# A minibinder meets a bacterial HIT family protein

The target was a bacterial member of the HIT (histidine triad) family, a group of nucleotide-binding proteins. The site combined a short, partly hydrophobic helix near its N-terminus with a strand and several surrounding loops.

Target sequence: MNDCIFCRIASGSVDPDLTVYEDAHVFIQISLHQKTGNRGHLLVIPKQHVANLFESPDELDAPLFSAIRRASTAVKKAFAADGIQIRQNNEAAAGQDVFHLHFHVIPRYHEDAFDRSHYELVPEEDRRNLADRINGHIH

Starting minibinder, 66 residues: MTDEELIQLAVNAYERQAKKEPGLKYNEKRARSTLGYYFGPFGVSEEVVEEGLERIRRVVEELRAQ

Computed backbone of the complex, before any changes:
Amino acid sequence: MNDCIFCRIASGSVDPDLTVYEDAHVFIQISLHQKTGNRGHLLVIPKQHVANLFESPDELDAPLFSAIRRASTAVKKAFAADGIQIRQNNEAAAGQDVFHLHFHVIPRYHEDAFDRSHYELVPEEDRRNLADRINGHIH
Amino acid sequence: MTDEELIQLAVNAYERQAKKEPGLKYNEKRARSTLGYYFGPFGVSEEVVEEGLERIRRVVEELRAQ
């Protein structure tokens, strides 16, 4: 889908260096926006363009769940997370900002400041360093 | 990051793609998707979105006029 940034990323035309995992159905990318105390935030994204959970075909169920597990395991190990939060938003009212199905995988820590902290745009160099750490644990 | 800095990142991304794809014209849906990606959780007024869209449109038109 030429209109969709995630479709363009999946085709390799945008930011291919930030993809830490890819298979026939999904890719996993470092999130552009992360909270300072919770670095290692990944996005799990189907290559097929589906706007939200309601439009997702059954054949994506297993590939997406497996990719979410892979991302969660990798982040937990790479960043010594105490827990993993998974978030997925459907439609604008629920906070969806790009209308291509994607799952957030976020490292959490006991008594972290996640709810009180602000998102920031993570510099490209820092995202590359995070990707390198995750690459050691995701394959 | 300021609204201006975020808009500029989206403009630069769209321009890079337009340079690789000589047939790529201004497309509002694609521009909105690109802006949404860079603004993400920061939130943005429709006024700022409209500014971003206009700047993307102008950059593509200038690129195609060369």
């Amino acid at each position: 889908m030429n209109d969709c940034i995630f479709c363009r990323i999946a085709s390799g035309s945008v930011d291919p260096d930030l993809t830490v995992y890819e298979d026939a159905h999904v890719f996993i990318q470092i999130s552009l926006h992360q909270k300072t105390g919770n670095r290692g935030h990944l996005l799990v994204i189907p290559k097929q363009h589906v706007a939200n959970l309601f439009e997702s075909p059954d054949e994506l169920d297993a590939p997406l769940f497996s990719a979410i597990r892979r991302a969660s395991t990798a982040v937990k190990k790479a960043f010594a997370a105490d827990g993993i939060q998974i978030r997925q938003n459907n439609e604008a009212a629920a906070g969806q900002d790009v209308f291509h199905l994607h799952f957030h995988v976020i490292p959490r820590y006991h008594e972290d400041a996640f709810d009180r902290s602000h998102y920031e745009l993570v510099p490209e160099e820092d995202r590359r360093n995070l990707a390198d750490r995750i690459n050691g644990h995701i394959h | 990051m300021t609204d201006e800095e975020l808009i500029q990142l989206a403009v630069n991304a769209y321009e890079r793609q337009a340079k690789k794809e000589p047939g790529l014209k201004y497309n509002e849906k694609r521009a909105r998707s690109t802006l949404g990606y860079y603004f993400g959780p920061f939130g943005v007024s429709e006024e700022v979105v409209e500014e971003g869209l206009e700047r993307i449109r102008r950059v593509v038109e200038e690129l195609r006029a060369q």

A script chose the mutations, and each round tested them on the best design so far, called the baseline. All structures and binding outcomes were computed, and none was tested in the lab.

## The binder's helices and the hydrophobic patch

Round 1 tried Q17R, which taken alone was predicted to bind far less tightly than the baseline. Gln17, in binder helix 1, had hydrogen-bonded to target Arg8 and rested against it and Val14. An arginine there would put two positive charges side by side. Repulsion was a plausible cause, though the variant could not be placed reliably on the target.

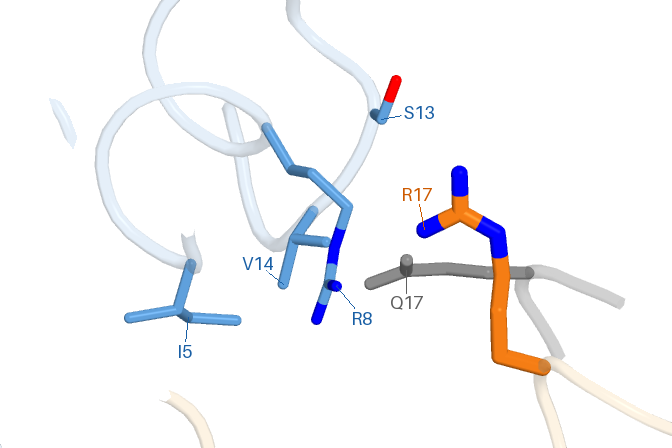
Q17R, with the old side chain in gray, the new one in orange, and target Ile5, Arg8, Ser13 and Val14 in blue. In every panel, a dashed line is a polar contact in that particular model; the text goes by what most predictions agree on, which may be fewer bonds.

In round 2, binding was evaluated for K29M with Y38R, which hurt it badly in the prediction. In binder helix 2, Lys29 had leaned on target Asp3, while Tyr38 covered target Leu32 and made a backbone hydrogen bond to target His33. No dependable complex emerged. Removing a positive charge beside an aspartate and adding one beside a leucine could each have contributed.

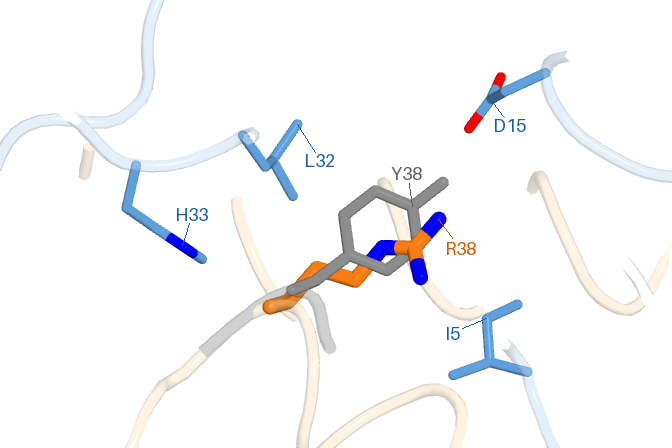
Y38R, overlaid on the earlier design's pose, with target Ile5, Asp15, Leu32 and His33.

As a result of K20E and S33A in round 3, predicted affinity decreased. Binder Lys20, in a loop, had only grazed target Ser13, whereas Ser33 in helix 2 had hydrogen-bonded to the backbone of target Ile5. Alanine has no hydroxyl to offer, but with two mutations and an uncertain binding geometry, the charge reversal remained a suspect too.

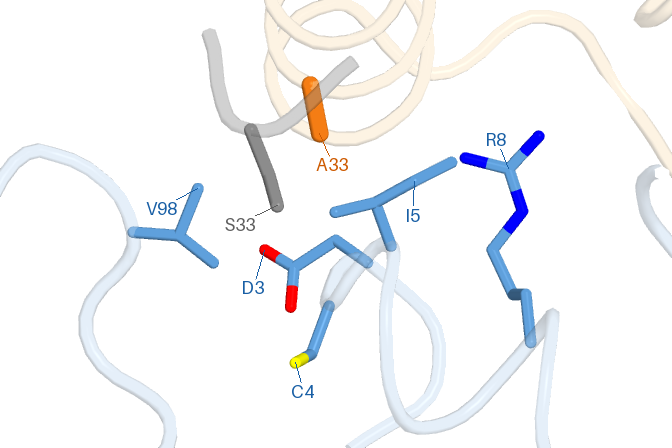
S33A, with target Asp3, Cys4, Ile5, Arg8 and Val98.

Making F42G in round 4 sent predicted binding down. From the loop after binder helix 2, Phe42 had nestled against target His33, Tyr119, Glu120 and Leu121. The variant found no convincing placement, probably because glycine left that surface uncovered and made the loop floppier.

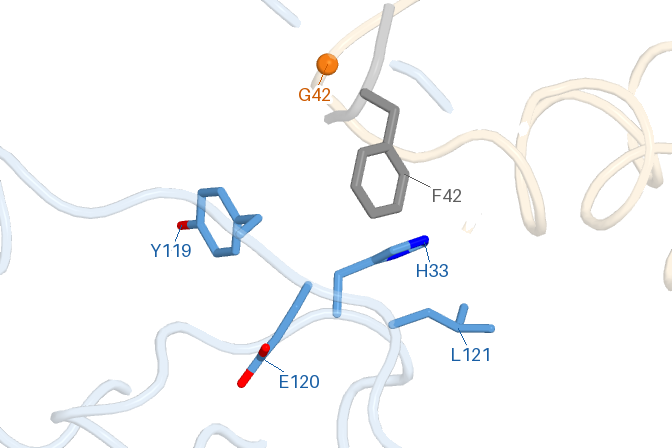
F42G, overlaid on the earlier design's pose, with target His33, Tyr119, Glu120 and Leu121.

Round 5 introduced K20V and Y37L, and what we saw was much looser predicted binding. Tyr37, in binder helix 2, had lain on a hydrophobic patch of target Ile5, Phe6, Ile9 and Leu32 while hydrogen-bonding to target Gln29. Leucine keeps the greasiness but lacks the reach and the hydroxyl. That seemed a likelier cause than changing the peripheral binder Lys20, although the two were not separated and the new complex was too uncertain to read.

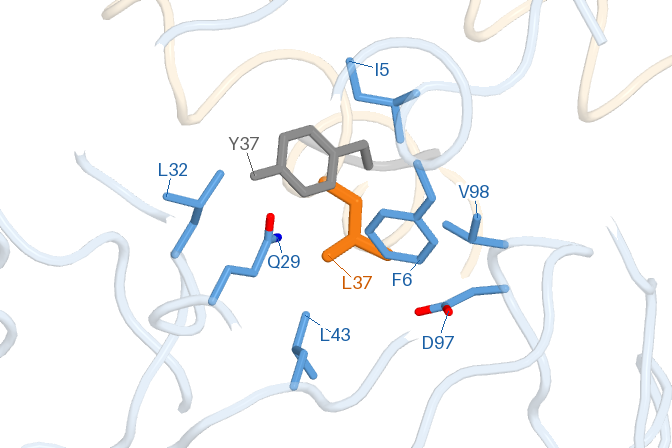
Y37L, with target residues including Ile5, Phe6, Gln29 and Leu32.

## Around target Asp3 and Arg8, and farther afield

When introduced into the still unchanged starting binder in round 6, L24E improved predicted binding and became the baseline. Neither leucine nor glutamate at this loop position held a consistent contact with the target. Elsewhere, binder Glu21 gained a salt bridge to target Arg8, while binder Gln17 let go of that arginine and binder Thr34 lost its hydrogen bond to it. The benefit appeared indirect, perhaps because a more acidic loop made a better partner for the positive charge.

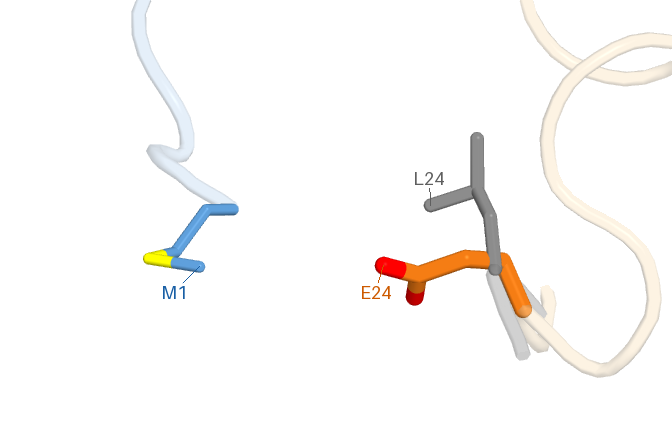
L24E, with target Met1.

Round 7's variant, Y37F with F39S, was expected to bind far less tightly than the new baseline, and its position on the target was unresolved. Phenylalanine kept the ring of binder Tyr37 but lacked the hydroxyl suited to target Gln29. Binder Phe39, also in helix 2, had only brushed target His33, yet trading it for a small polar serine might have unsettled the binder's own fold. Either change could have done the damage.

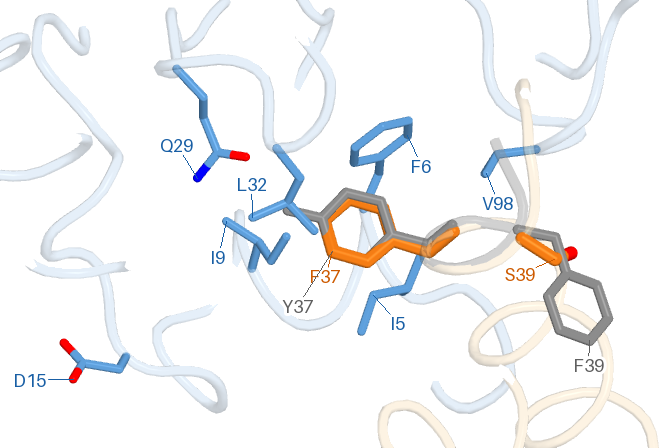
Y37F and F39S, with target residues including Ile5, Phe6, Ile9, Gln29 and Leu32.

Round 8 evaluated K29E with P41Q, which hurt modelled binding. Binder Glu29 still touched target Asp3, and binder Gln41 met target His33 and Tyr119 as the proline had. Binder Gln17 even regained its hydrogen bond to target Arg8, so the contacts did not explain the loss. Two neighboring acids may have repelled each other, or the loop may have missed proline's stiffness.

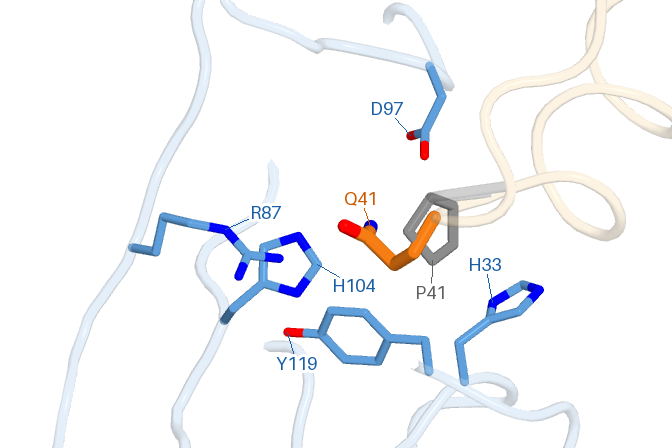
P41Q, with target residues including His33, Asp97 and Tyr119.

After R57K in round 9, predicted affinity roughly held, and the baseline stayed as it was. This position in binder helix 3 had no lasting contact with the target before or after, and the swap preserved its positive charge.

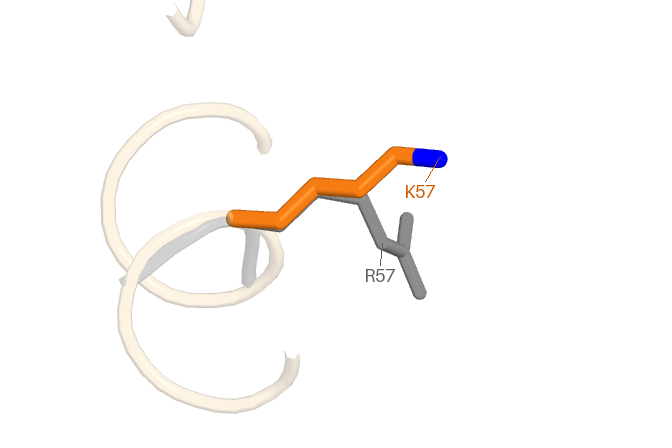
R57K, with no target residue near enough to be drawn.

Making E21Q and R30H in round 10 sent predicted binding up, and both were carried forward. Arg30, in binder helix 2, had sat against target Asp3 and Arg8, bringing like charges close together. His30 kept both contacts and added a hydrogen bond to Arg8, plus one between its backbone and that of Asp3. Being mostly neutral, histidine probably eased the repulsion.

Binder Gln21 gave up the salt bridge to target Arg8 and merely skimmed target Ser13, but binder Glu24 took over the bridge. Binder Ser33 also settled against target Ile5, and binder Tyr37 against target Val98. This round alone could not divide the credit between the mutations.

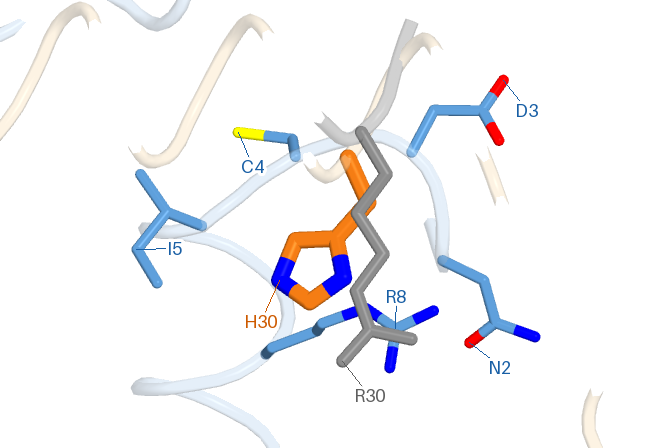
R30H, with target Asn2, Asp3, Cys4, Ile5 and Arg8.

## The target loops at Asp97 and Val14

With G40K introduced in round 11, we saw far looser binding in the prediction. Gly40, just past binder helix 2, had made only glancing contact with target His33 and Asp97. A lysine might look like a natural partner for that aspartate, but no trustworthy bound structure resulted. The turn may have needed glycine's small size or its unusual backbone angles.

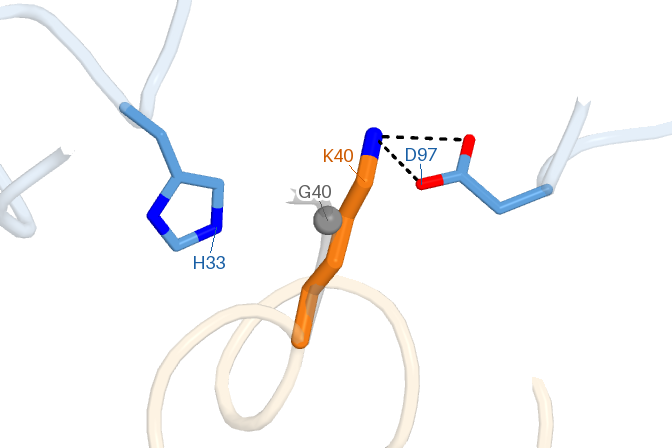
G40K, with target His33 and Asp97.

When introduced together in round 12, E24W and G36N severely impaired predicted binding. Binder Trp24 lay against target Arg8 but could not replace the salt bridge. In helix 2, Gly36 had scarcely reached target Asp97 and Val98, and Asn36 now hydrogen-bonded to the Asp97 backbone. Meanwhile, binder His30 lost its hydrogen bond to target Arg8, and binder Ser33 its contact with target Cys4. The losses around the arginine plausibly outweighed the new bond, though neither mutation was tested alone.

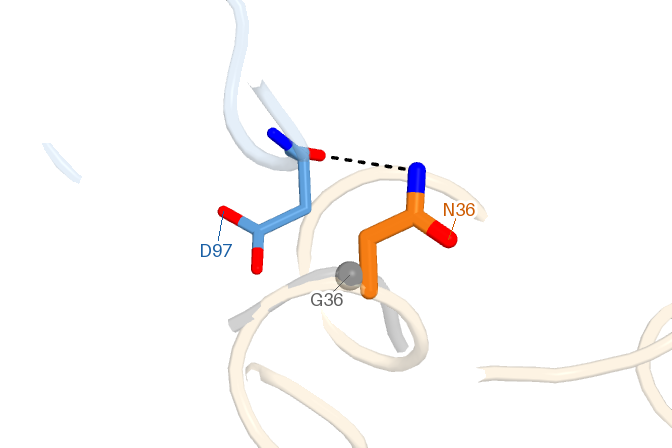
G36N, with target Asp97.

Taken alone, Q17M in round 13 was predicted to bind less tightly than the baseline. Binder Gln17 by then rested only on target Val14. Methionine kept that contact and reached target Ile5 too, but binder Leu9 parted from target Leu121. A local gain may have come at the expense of the fit elsewhere.

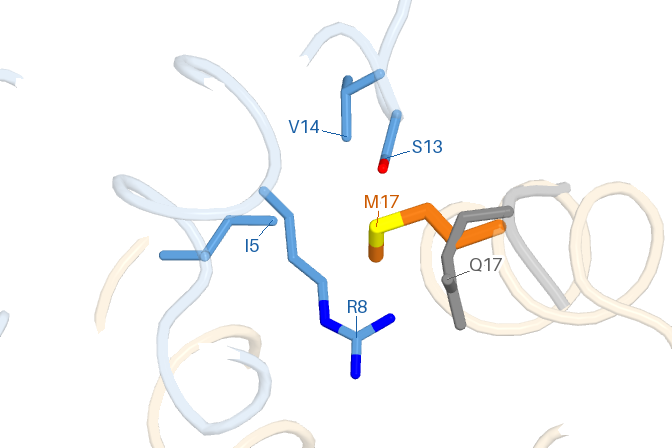
Q17M, with target Ile5, Arg8, Ser13 and Val14.

In round 14, binding was computed for Q17L with Y38L, which hurt it. Binder Leu17 stayed on target Val14. Binder Leu38 kept the backbone hydrogen bond to target His33, which needs no particular side chain, but lost the tyrosine's contact with target Leu32.

Binder Gln21 gained a hydrogen bond to the backbone of target Ser13. Against that, binder Met1 left target Leu121, binder Ser33 left target Cys4, and binder His30 lost its backbone bond to target Asp3. Such scattered losses suggested that the pair had disturbed how the binder sat.

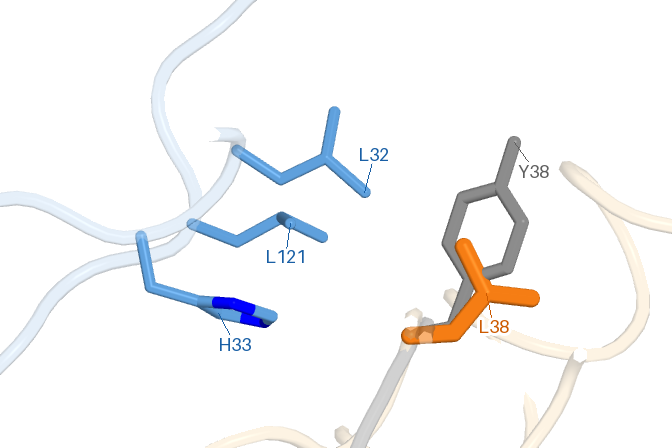
Y38L, with target Leu32, His33 and Leu121.

## Along binder helix 2 and into the loop

As a result of H30R in round 15, computed affinity decreased. The restored arginine still touched target Asp3 and Arg8, but the histidine's hydrogen bonds vanished and like charges were neighbors again. Also gone were the salt bridge from binder Glu24 and the packing that binder Ser33 and Tyr37 had gained in round 10. Because binder Gln21 stayed in place, this reversal isolated the value of His30, which probably helped target Arg8 pair with the glutamate.

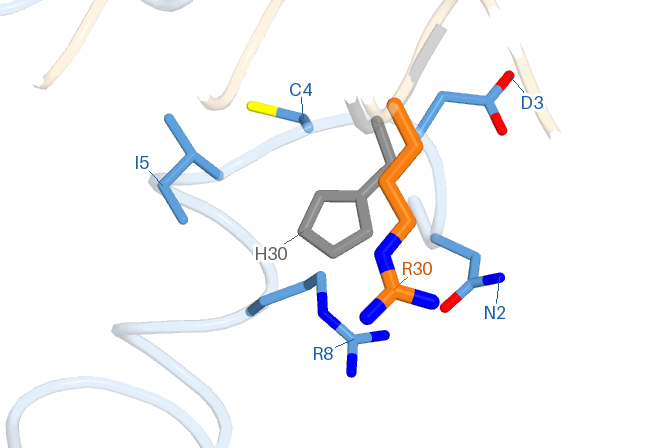
H30R, with target Asn2, Asp3, Cys4, Ile5 and Arg8.

Making Y37A in round 16 sent predicted binding sharply down. Binder Tyr37 had been covering target Ile5, Phe6, Leu32 and Val98 and hydrogen-bonding to target Gln29. Alanine made only faint contact with target Ile5, Leu32, His33 and Val98, and the binder docked differently. As a lone mutation, this was the clearest sign that the tyrosine served as an anchor.

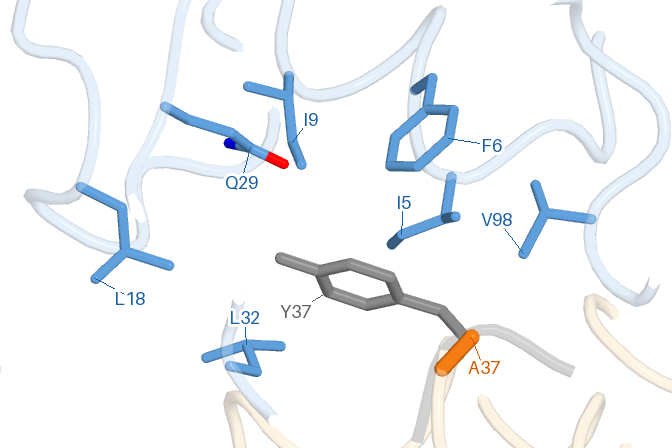
Y37A, with target residues including Ile5, Phe6, Gln29, Leu32 and Val98.

Round 17 introduced F42L and G52A, and what we saw was tighter predicted binding, so both were kept. Binder Leu42 met target His33, Tyr119 and Glu120 just as phenylalanine had, and position 52 in helix 3 made no stable target contact either way. Binder Tyr37 lost touch with target Val98, so the contacts left the gain unexplained. Leucine may have fitted more comfortably while supplying the bulk that glycine lacked in round 4, or alanine may have steadied helix 3.

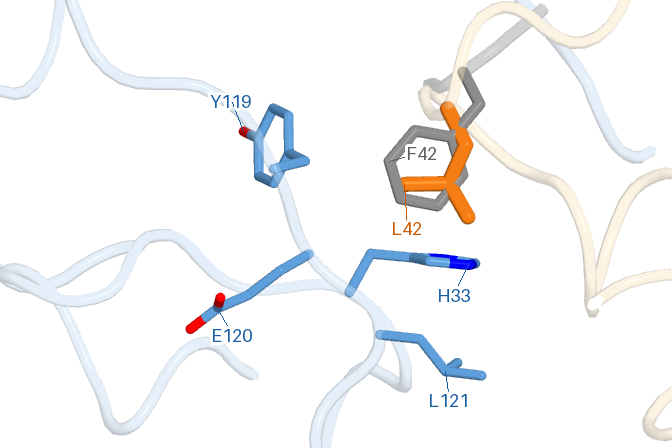
F42L, with target His33, Tyr119, Glu120 and Leu121.

## The whole interface

The best design carried E21Q, L24E, R30H, F42L and G52A. It was predicted to bind far better than the starting design, with a confidently modelled interface.

Final sequence: MTDEELIQLAVNAYERQAKKQPGEKYNEKHARSTLGYYFGPLGVSEEVVEEALERIRRVVEELRAQ

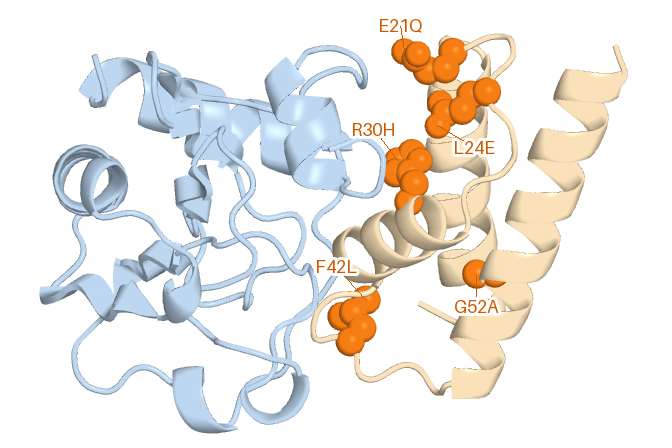
The final complex, with the target in pale blue, the binder in pale orange, and side chains that differ from the start as orange spheres.

At the center, the predictions favored tyrosine at binder position 37, its ring on target Ile5, Phe6, Ile9 and Leu32 and its hydroxyl available to target Gln29. Nearby, binder Ser33 bonded to the backbone of target Ile5, and binder Tyr38 covered target Leu32. Binder Lys29 lay beside target Asp3, and binder Pro41 against target His33 and Tyr119. These four looked worth keeping, though each was changed only alongside another mutation. Position 42 did best with a substantial hydrophobic side chain, such as leucine, facing target His33, Tyr119 and Glu120.

Around target Arg8, the predictions favored an acid and a neutral hydrogen-bonding partner, supplied by binder Glu24 and His30, with glutamine retained at position 17. They disfavored arginine at binder positions 17 and 30, methionine at 17, lysine in place of Gly40, and stripping the side chain down at 37 or 42.